The target is a DUF3761 domain-containing protein from Alphaproteobacteria.

Target sequence: MQEDDHVDPQNPALKNSPKAASVEEKMAAPADNGVCYWNDKKYSDGATVCDAGRRHKCWSGKWVDIGNC

Starting binder: MSEKERRIRRKIEEMFEIFGDLVRNIKEEKREKGEELSEEDREKIRRIKRVMRNNFRELAKQIPGVGEEEFEEKAREILKKN

Co-folded model of the target and the binder:
């Protein structure tokens, strides 16, 4: 059983961390105390959210799409 | 083990986890389409592994007793598992 926060689509008026696009971004070196934002809510590295059936993992300040949720 | 070393080892484990997540995502996308892995897919997985190896080397420099043999063993396990 997955324990994702089910979140609303990103609202550009709120604070959101970018989504990783390239292999290099998706595999960036891990950062100390890395965090991501989704609609003003703060998540630590390794945390996941479920947005419209896609799971995103916070990694080095960016959201990495890692599959279905 | 020091707190710094513990923190770096956790980063290495998390890096292997996201590698596994990405590999699984590629394979599941193909499975959903009823397709086998193409050479392009395999090359993408090799590229992901290459980036991970470079990042692993940088983290491994900061702690004793961690080297390329551990990386290759863990990567092989993840590729086999996923």
């Amino acid at each position: 059983m997955q324990e994702d926060d089910h979140v609303d689509p990103q609202n550009p008026a709120l604070k959101n961390s970018p989504k990783a696009a390239s292999v290099e971004e998706k595999m960036a070196a891990p950062a100390d105390n890395g965090v991501c934002y989704w609609n003003d809510k703060k998540y630590s590295d390794g945390a996941t959210v479920c947005d419209a059936g896609r799971r995103h993992k916070c990694w080095s300040g960016k959201w990495v799409d890692i599959g279905n949720c | 083990m020091s707190e710094k070393e513990r923190r770096i080892r956790r980063k290495i484990e998390e890096m292997f986890e996201i590698f596994g997540d990405l590999v699984r995502n590629i394979k599941e996308e193909k499975r959903e389409k009823g397709e086998e892995l193409s050479e392009e897919d395999r090359e993408k997985i090799r590229r992901i592994k290459r980036v991970m190896r470079n990042n692993f080397r940088e983290l491994a420099k900061q702690i004793p007793g961690v080297g390329e043999e551990e990386f290759e063993e863990k990567a092989r396990e993840i590729l086999k598992k996923n």

None of these binders was made or tested, so all structures and binding effects are predictions.

The first variant changes binder Met15 to Arg in helix 1 and Met52 to Glu in helix 2. Predicted affinity falls sharply, and the starting design remains the template. The methionines lie against target Trp59 and Met27, respectively, whereas the variant has no reliable binding pose. Charges probably suit these nonpolar surfaces poorly, though the mutations cannot be judged separately.

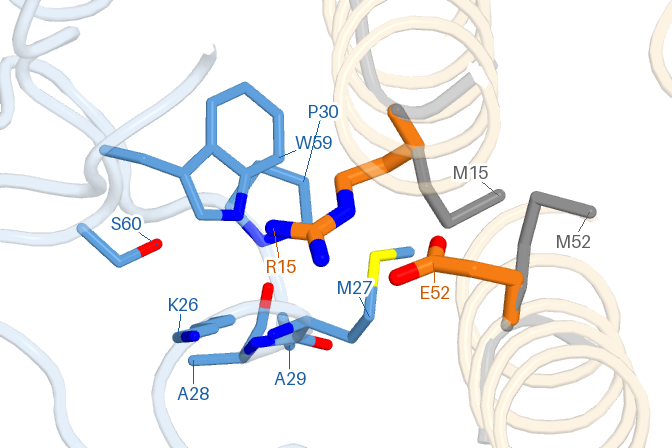
Binder Met15 to Arg and Met52 to Glu, overlaid on the template's pose near target Met27 and Trp59, with old side chains gray, new ones orange and target residues blue. Only one of the repeated predictions is pictured each time, with dashes for its possible hydrogen bonds; the text counts only contacts that most of the models share.

Changing Leu22 to His in helix 1 is predicted to weaken binding greatly. Leucine rests against target Lys26 and Met27, and with histidine the binder cannot be placed confidently. A polar ring may fit badly here.

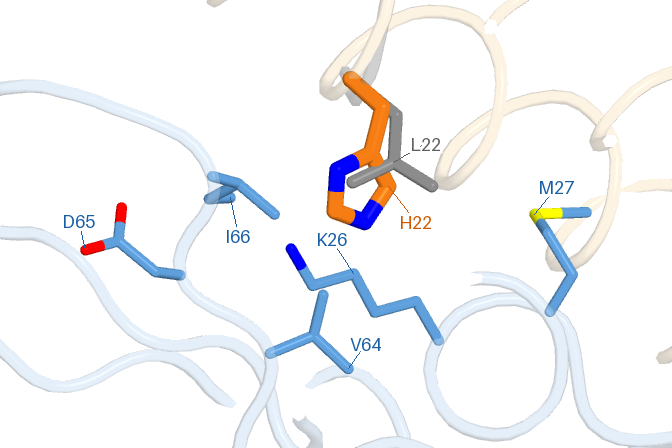
Binder Leu22 to His, overlaid on the template's pose near target Lys26 and Met27.

Asn25 to Ser in helix 1, together with Arg47 to Glu in helix 2, is predicted to boost binding greatly, and both mutations enter the template. Asparagine hydrogen-bonds to target Arg54 and touches Ile66 and Gly67; the smaller serine stays against Ile66 and hydrogen-bonds to the Gly67 backbone. Glutamate keeps arginine's contact with target Val23 but loses its salt bridge to Glu24. This variant alone cannot assign the credit.

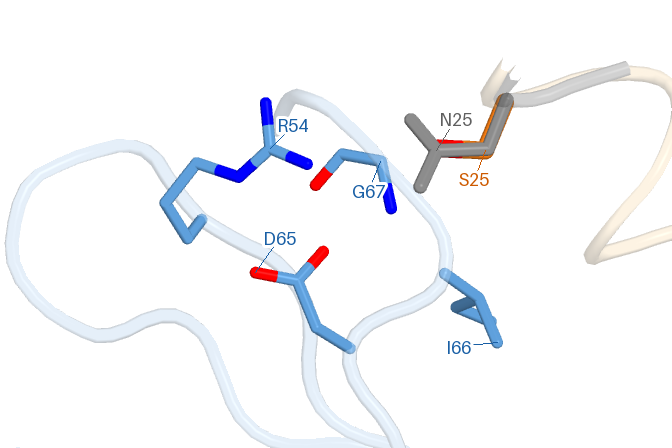
Binder Asn25 to Ser, with target Arg54, Ile66 and Gly67.

The next variant pairs Glu17 to Phe in helix 1 with Glu47 to Ser, and is computed to be very unfavorable. In the template, Glu17 only grazes target Lys57, while binder Glu47 meets target Val23. No dependable pose emerges to show which mutation matters.

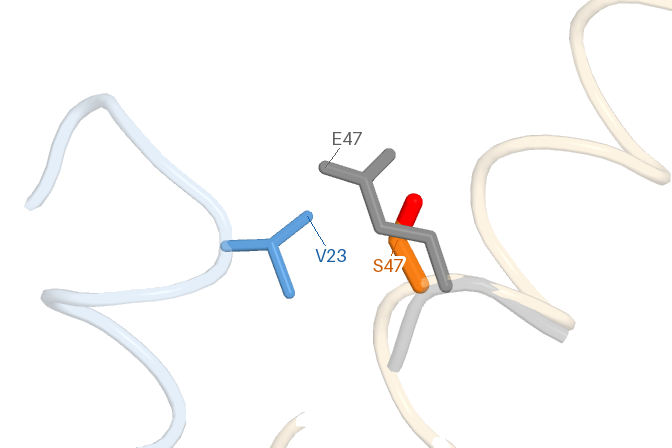
Binder Glu47 to Ser, overlaid on the template's pose beside target Val23.

With Asp21 to Glu and Leu22 to Ile in helix 1, predicted affinity falls steeply. The aspartate forms a salt bridge with target Lys57 and touches Ile66, while the leucine meets target Lys26 and Met27. The variant's placement is uncertain. Charge and hydrophobicity are preserved, so side-chain length or branching may be responsible.

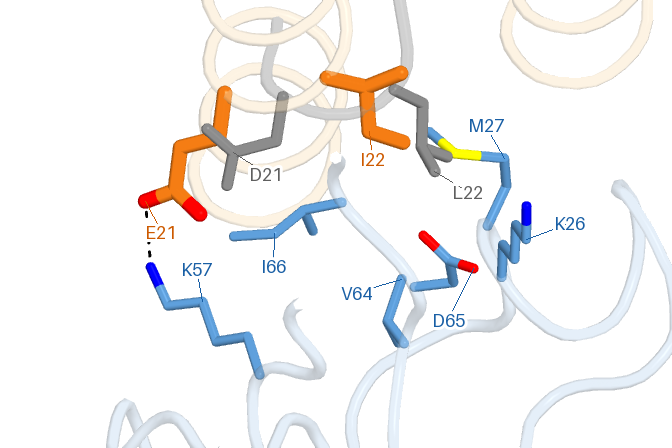
Binder Asp21 to Glu and Leu22 to Ile, with target Lys26, Met27, Lys57 and Ile66.

Lys11 to Arg in helix 1, combined with Ile45 to Leu in helix 2, is predicted to diminish binding. Like lysine, arginine touches target Pro30 and pairs with Asp32. Neither side chain at position 45 makes lasting contact with the target, and binder Phe19 gains packing against target Met27. These contacts do not explain the loss.

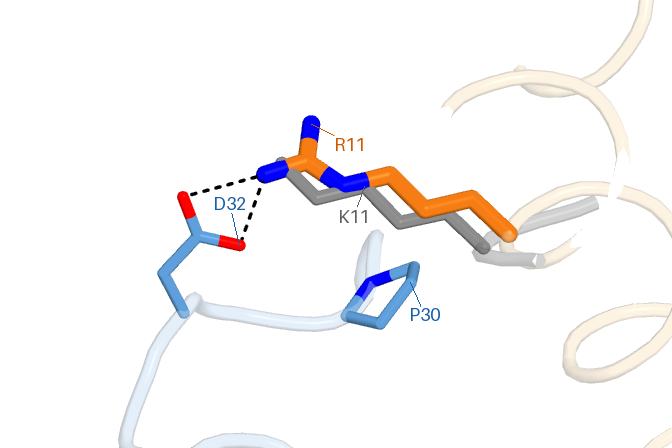
Binder Lys11 to Arg, with target Pro30 and Asp32.

The mutation Lys49 to Ile in helix 2 is computed to be strongly unfavorable. The lysine has no persistent partner on the target, yet the variant lacks a reliable pose. The cause may lie within the binder, since the interface offers no explanation.

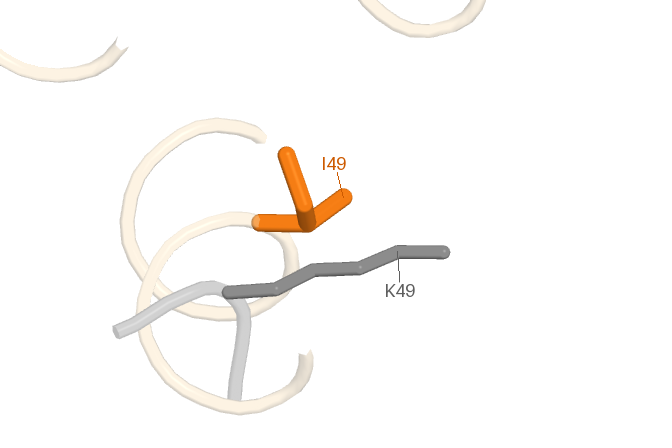
Binder Lys49 to Ile, with no target residue near enough to draw.

On changing Ile18 to Leu in helix 1, predicted affinity rises, and this variant becomes the template. Isoleucine touches target Met27, Lys57, Trp59 and Val64, of which leucine keeps Met27 and Trp59. Elsewhere, binder Val51 reaches target Glu24, and binder Leu22 leaves target Lys26. Leucine's shape or its greater preference for helices may outweigh the lost contacts.

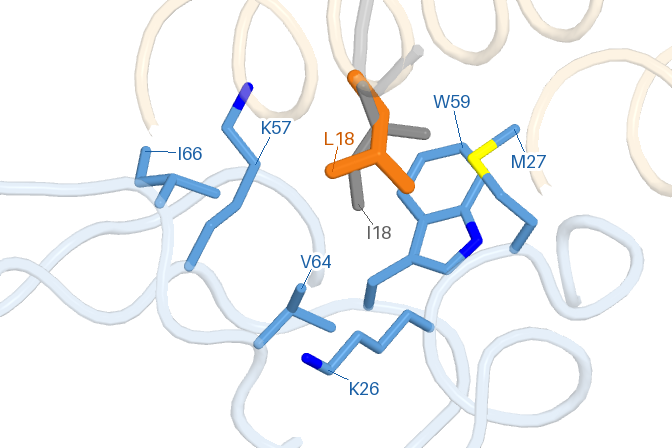
Binder Ile18 to Leu, with target Met27, Lys57, Trp59 and Val64.

Glu47 to Tyr in helix 2 is predicted to weaken binding substantially. Tyrosine retains the contact with target Val23 and adds packing and a hydrogen bond to Glu24. However, binder Val51 and Asn55 lose their packing against target Glu24 and Ala29, respectively. The ring may gain its contacts by displacing the rest of the helix.

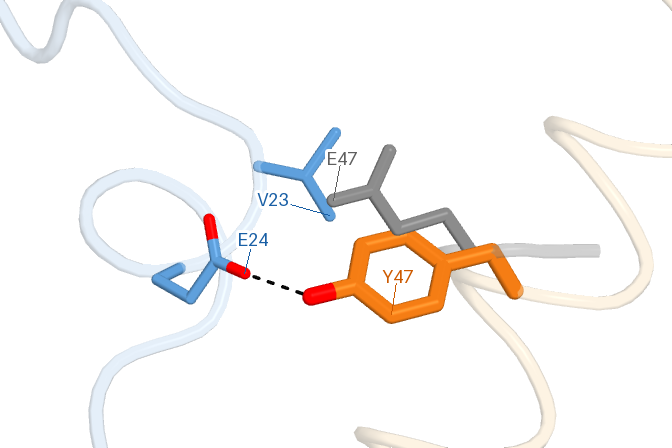
Binder Glu47 to Tyr, with target Val23 and Glu24.

Changing Ser25 to Phe in helix 1 makes predicted affinity fall sharply. Phenylalanine lies against target Ile66 and Gly67, but its side chain cannot supply serine's hydrogen bond to the Gly67 backbone. Binder Ile48 also loses touch with target Val23. The site appears to prefer something small and polar.

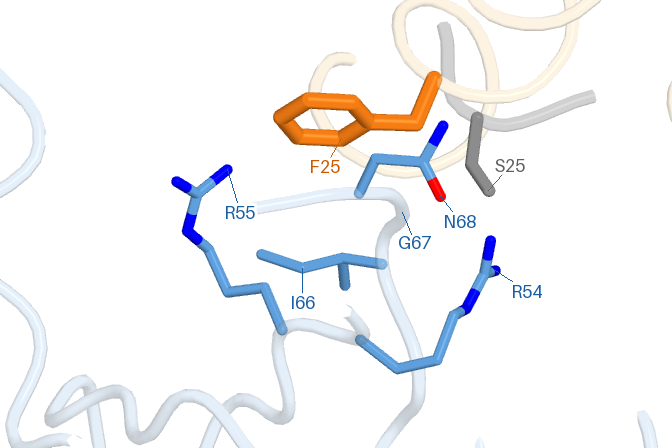
Binder Ser25 to Phe, with target Arg54, Ile66 and Gly67.

Together, Leu18 to Ala and Phe19 to Asp in helix 1 are computed to be highly unfavorable. The leucine sits against target Met27 and Trp59, and the phenylalanine brushes Met27. The variant has no convincing pose, plausibly because it both removes hydrophobic bulk and puts a charge beside this nonpolar patch.

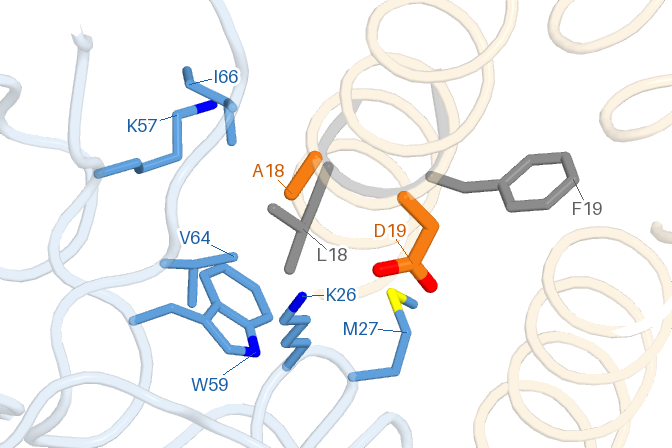
Binder Leu18 to Ala and Phe19 to Asp, overlaid on the template's pose near target Met27 and Trp59.

In helix 2, Asn55 to Met is predicted to diminish binding greatly. Asparagine hydrogen-bonds to the backbone of target Met27 and touches Ala29, whereas methionine merely rests against Met27. Binder Lys11 and Leu59 also lose contact with target Pro30, suggesting that the hydrogen bond helps align the binder with this target loop.

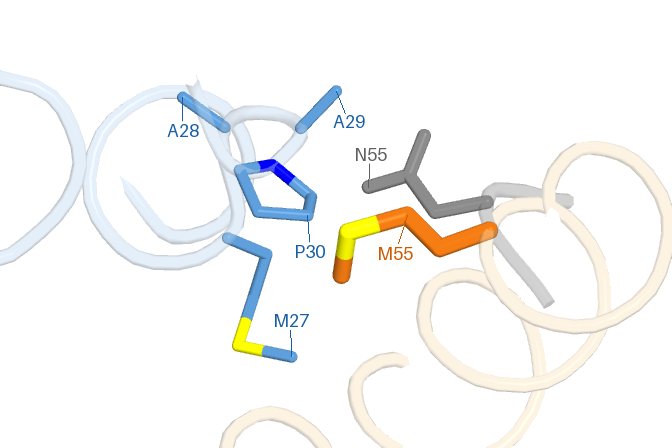
Binder Asn55 to Met, with target Met27, Ala29 and Pro30.

Glu47 to Arg, which restores the starting residue, is predicted to strengthen binding and joins the template. Arginine keeps the contact with target Val23 and recovers the salt bridge to Glu24, although binder Leu22 loses its packing against target Met27. Charge complementarity probably explains the gain. By inference, the earlier paired improvement came from Asn25 to Ser, though position 18 has since changed.

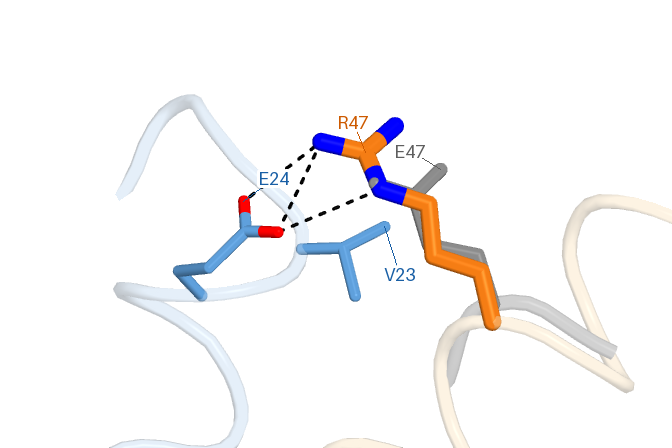
Binder Glu47 to Arg, with target Val23 and Glu24.

When Glu17 to Trp accompanies Arg47 to Lys, predicted affinity falls steeply. In this template, the glutamate and arginine form salt bridges with target Lys57 and Glu24, respectively. The variant cannot be positioned reliably. Tryptophan removes a charge and lysine shortens the reach of another, so either could contribute.

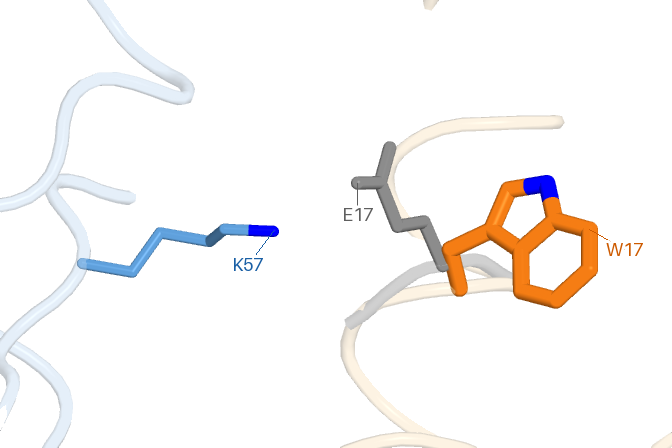
Binder Glu17 to Trp, overlaid on the template's pose beside target Lys57.

The charge reversal Lys11 to Glu in helix 1 is computed to be strongly unfavorable. Both side chains touch target Pro30, but glutamate brings a negative charge close to target Asp32. Repulsion is the likely cause.

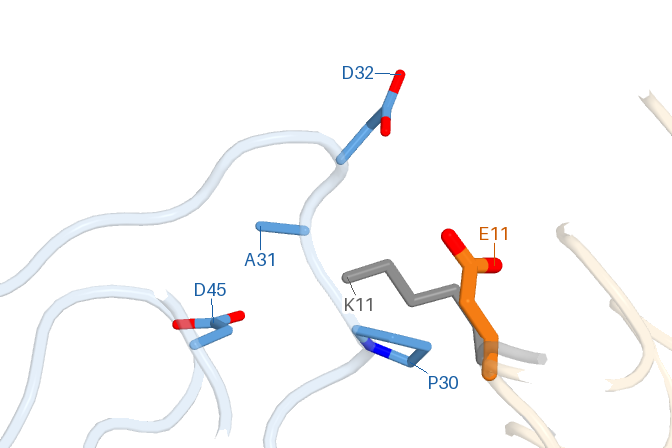
Binder Lys11 to Glu, with target Pro30, Asp32 and Asp45.

Leu22 to Tyr in helix 1 is predicted to weaken binding greatly. Leucine now only skims target Lys26, Met27 and Val64 through Ile66, yet tyrosine leaves the pose unresolved. As with histidine, there may be too little room for a rigid ring bearing a polar group.

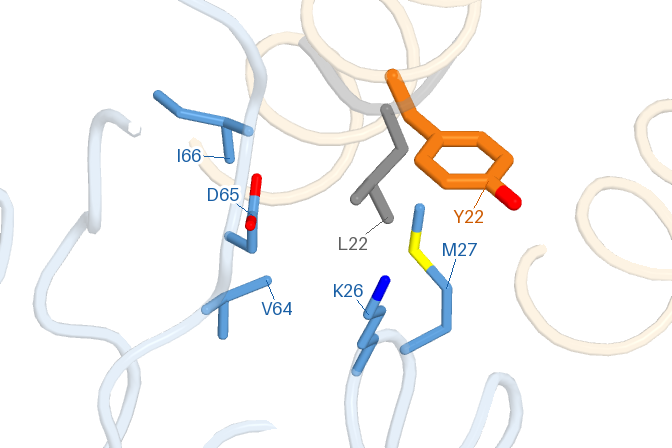
Binder Leu22 to Tyr, overlaid on the template's pose near target Lys26, Met27 and Ile66.

With Leu18 to Tyr in helix 1, predicted affinity falls. Tyrosine stays against target Trp59, reaches Lys26, Lys57 and Val64, and hydrogen-bonds to the Lys26 backbone, but gives up leucine's contact with Met27. Binder Lys44 and Arg47 also separate from target Val23, so the larger side chain may shift how the binder sits.

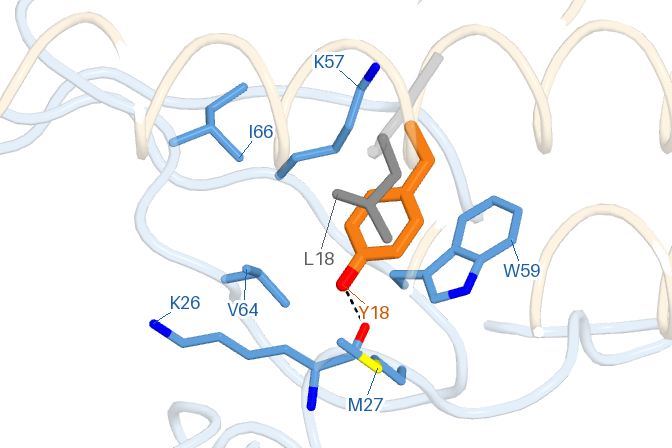
Binder Leu18 to Tyr, with target Lys26, Met27, Lys57, Trp59 and Val64.

The best design overall carries Ile18 to Leu and Asn25 to Ser. Its interface is modelled with confidence, and it is computed to be far more favorable than the start.

Final binder: MSEKERRIRRKIEEMFELFGDLVRSIKEEKREKGEELSEEDREKIRRIKRVMRNNFRELAKQIPGVGEEEFEEKAREILKKN

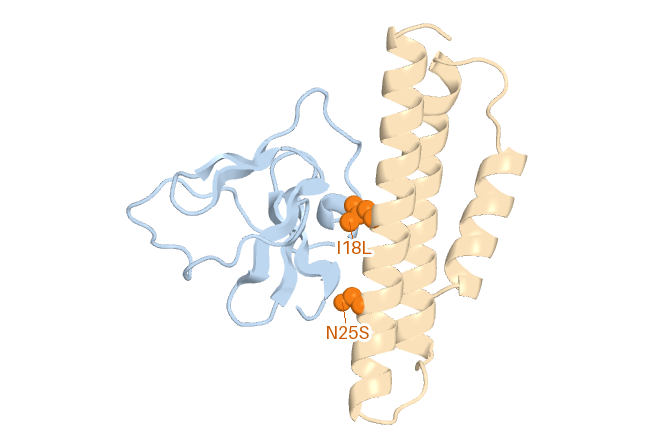
The final complex, with the target pale blue, the binder pale orange, and the side chains from Ile18 to Leu and Asn25 to Ser as orange spheres.

The predictions favor a binder that covers the target's nonpolar residues with hydrophobic side chains from both helices. Binder Leu18, Phe19, Val51 and Met52 surround target Met27, while binder Met15 and Leu18 cover target Trp59. Binder Ile48 meets target Val23, and binder Leu59 meets target Pro30. Among the residues tried, leucine is preferred at binder positions 18 and 22.

Around this core, the predictions favor the compact polar binder residues Ser25, beside target Ile66, and Asn55, hydrogen-bonded to the target backbone. They also favor complementary charges: binder Arg47 facing target Glu24, and binder Lys11 near target Asp32. Binder Glu17 and Asp21 pair with target Lys57, though neither was changed alone.

The changes predicted to be worth avoiding in the binder are rings at positions 18, 22, 25 and 47, a negative charge at 11, methionine at 55 and, judging from paired mutations, charges in the hydrophobic patch. Binder Lys49 is also best kept, although it makes no lasting contact with the target.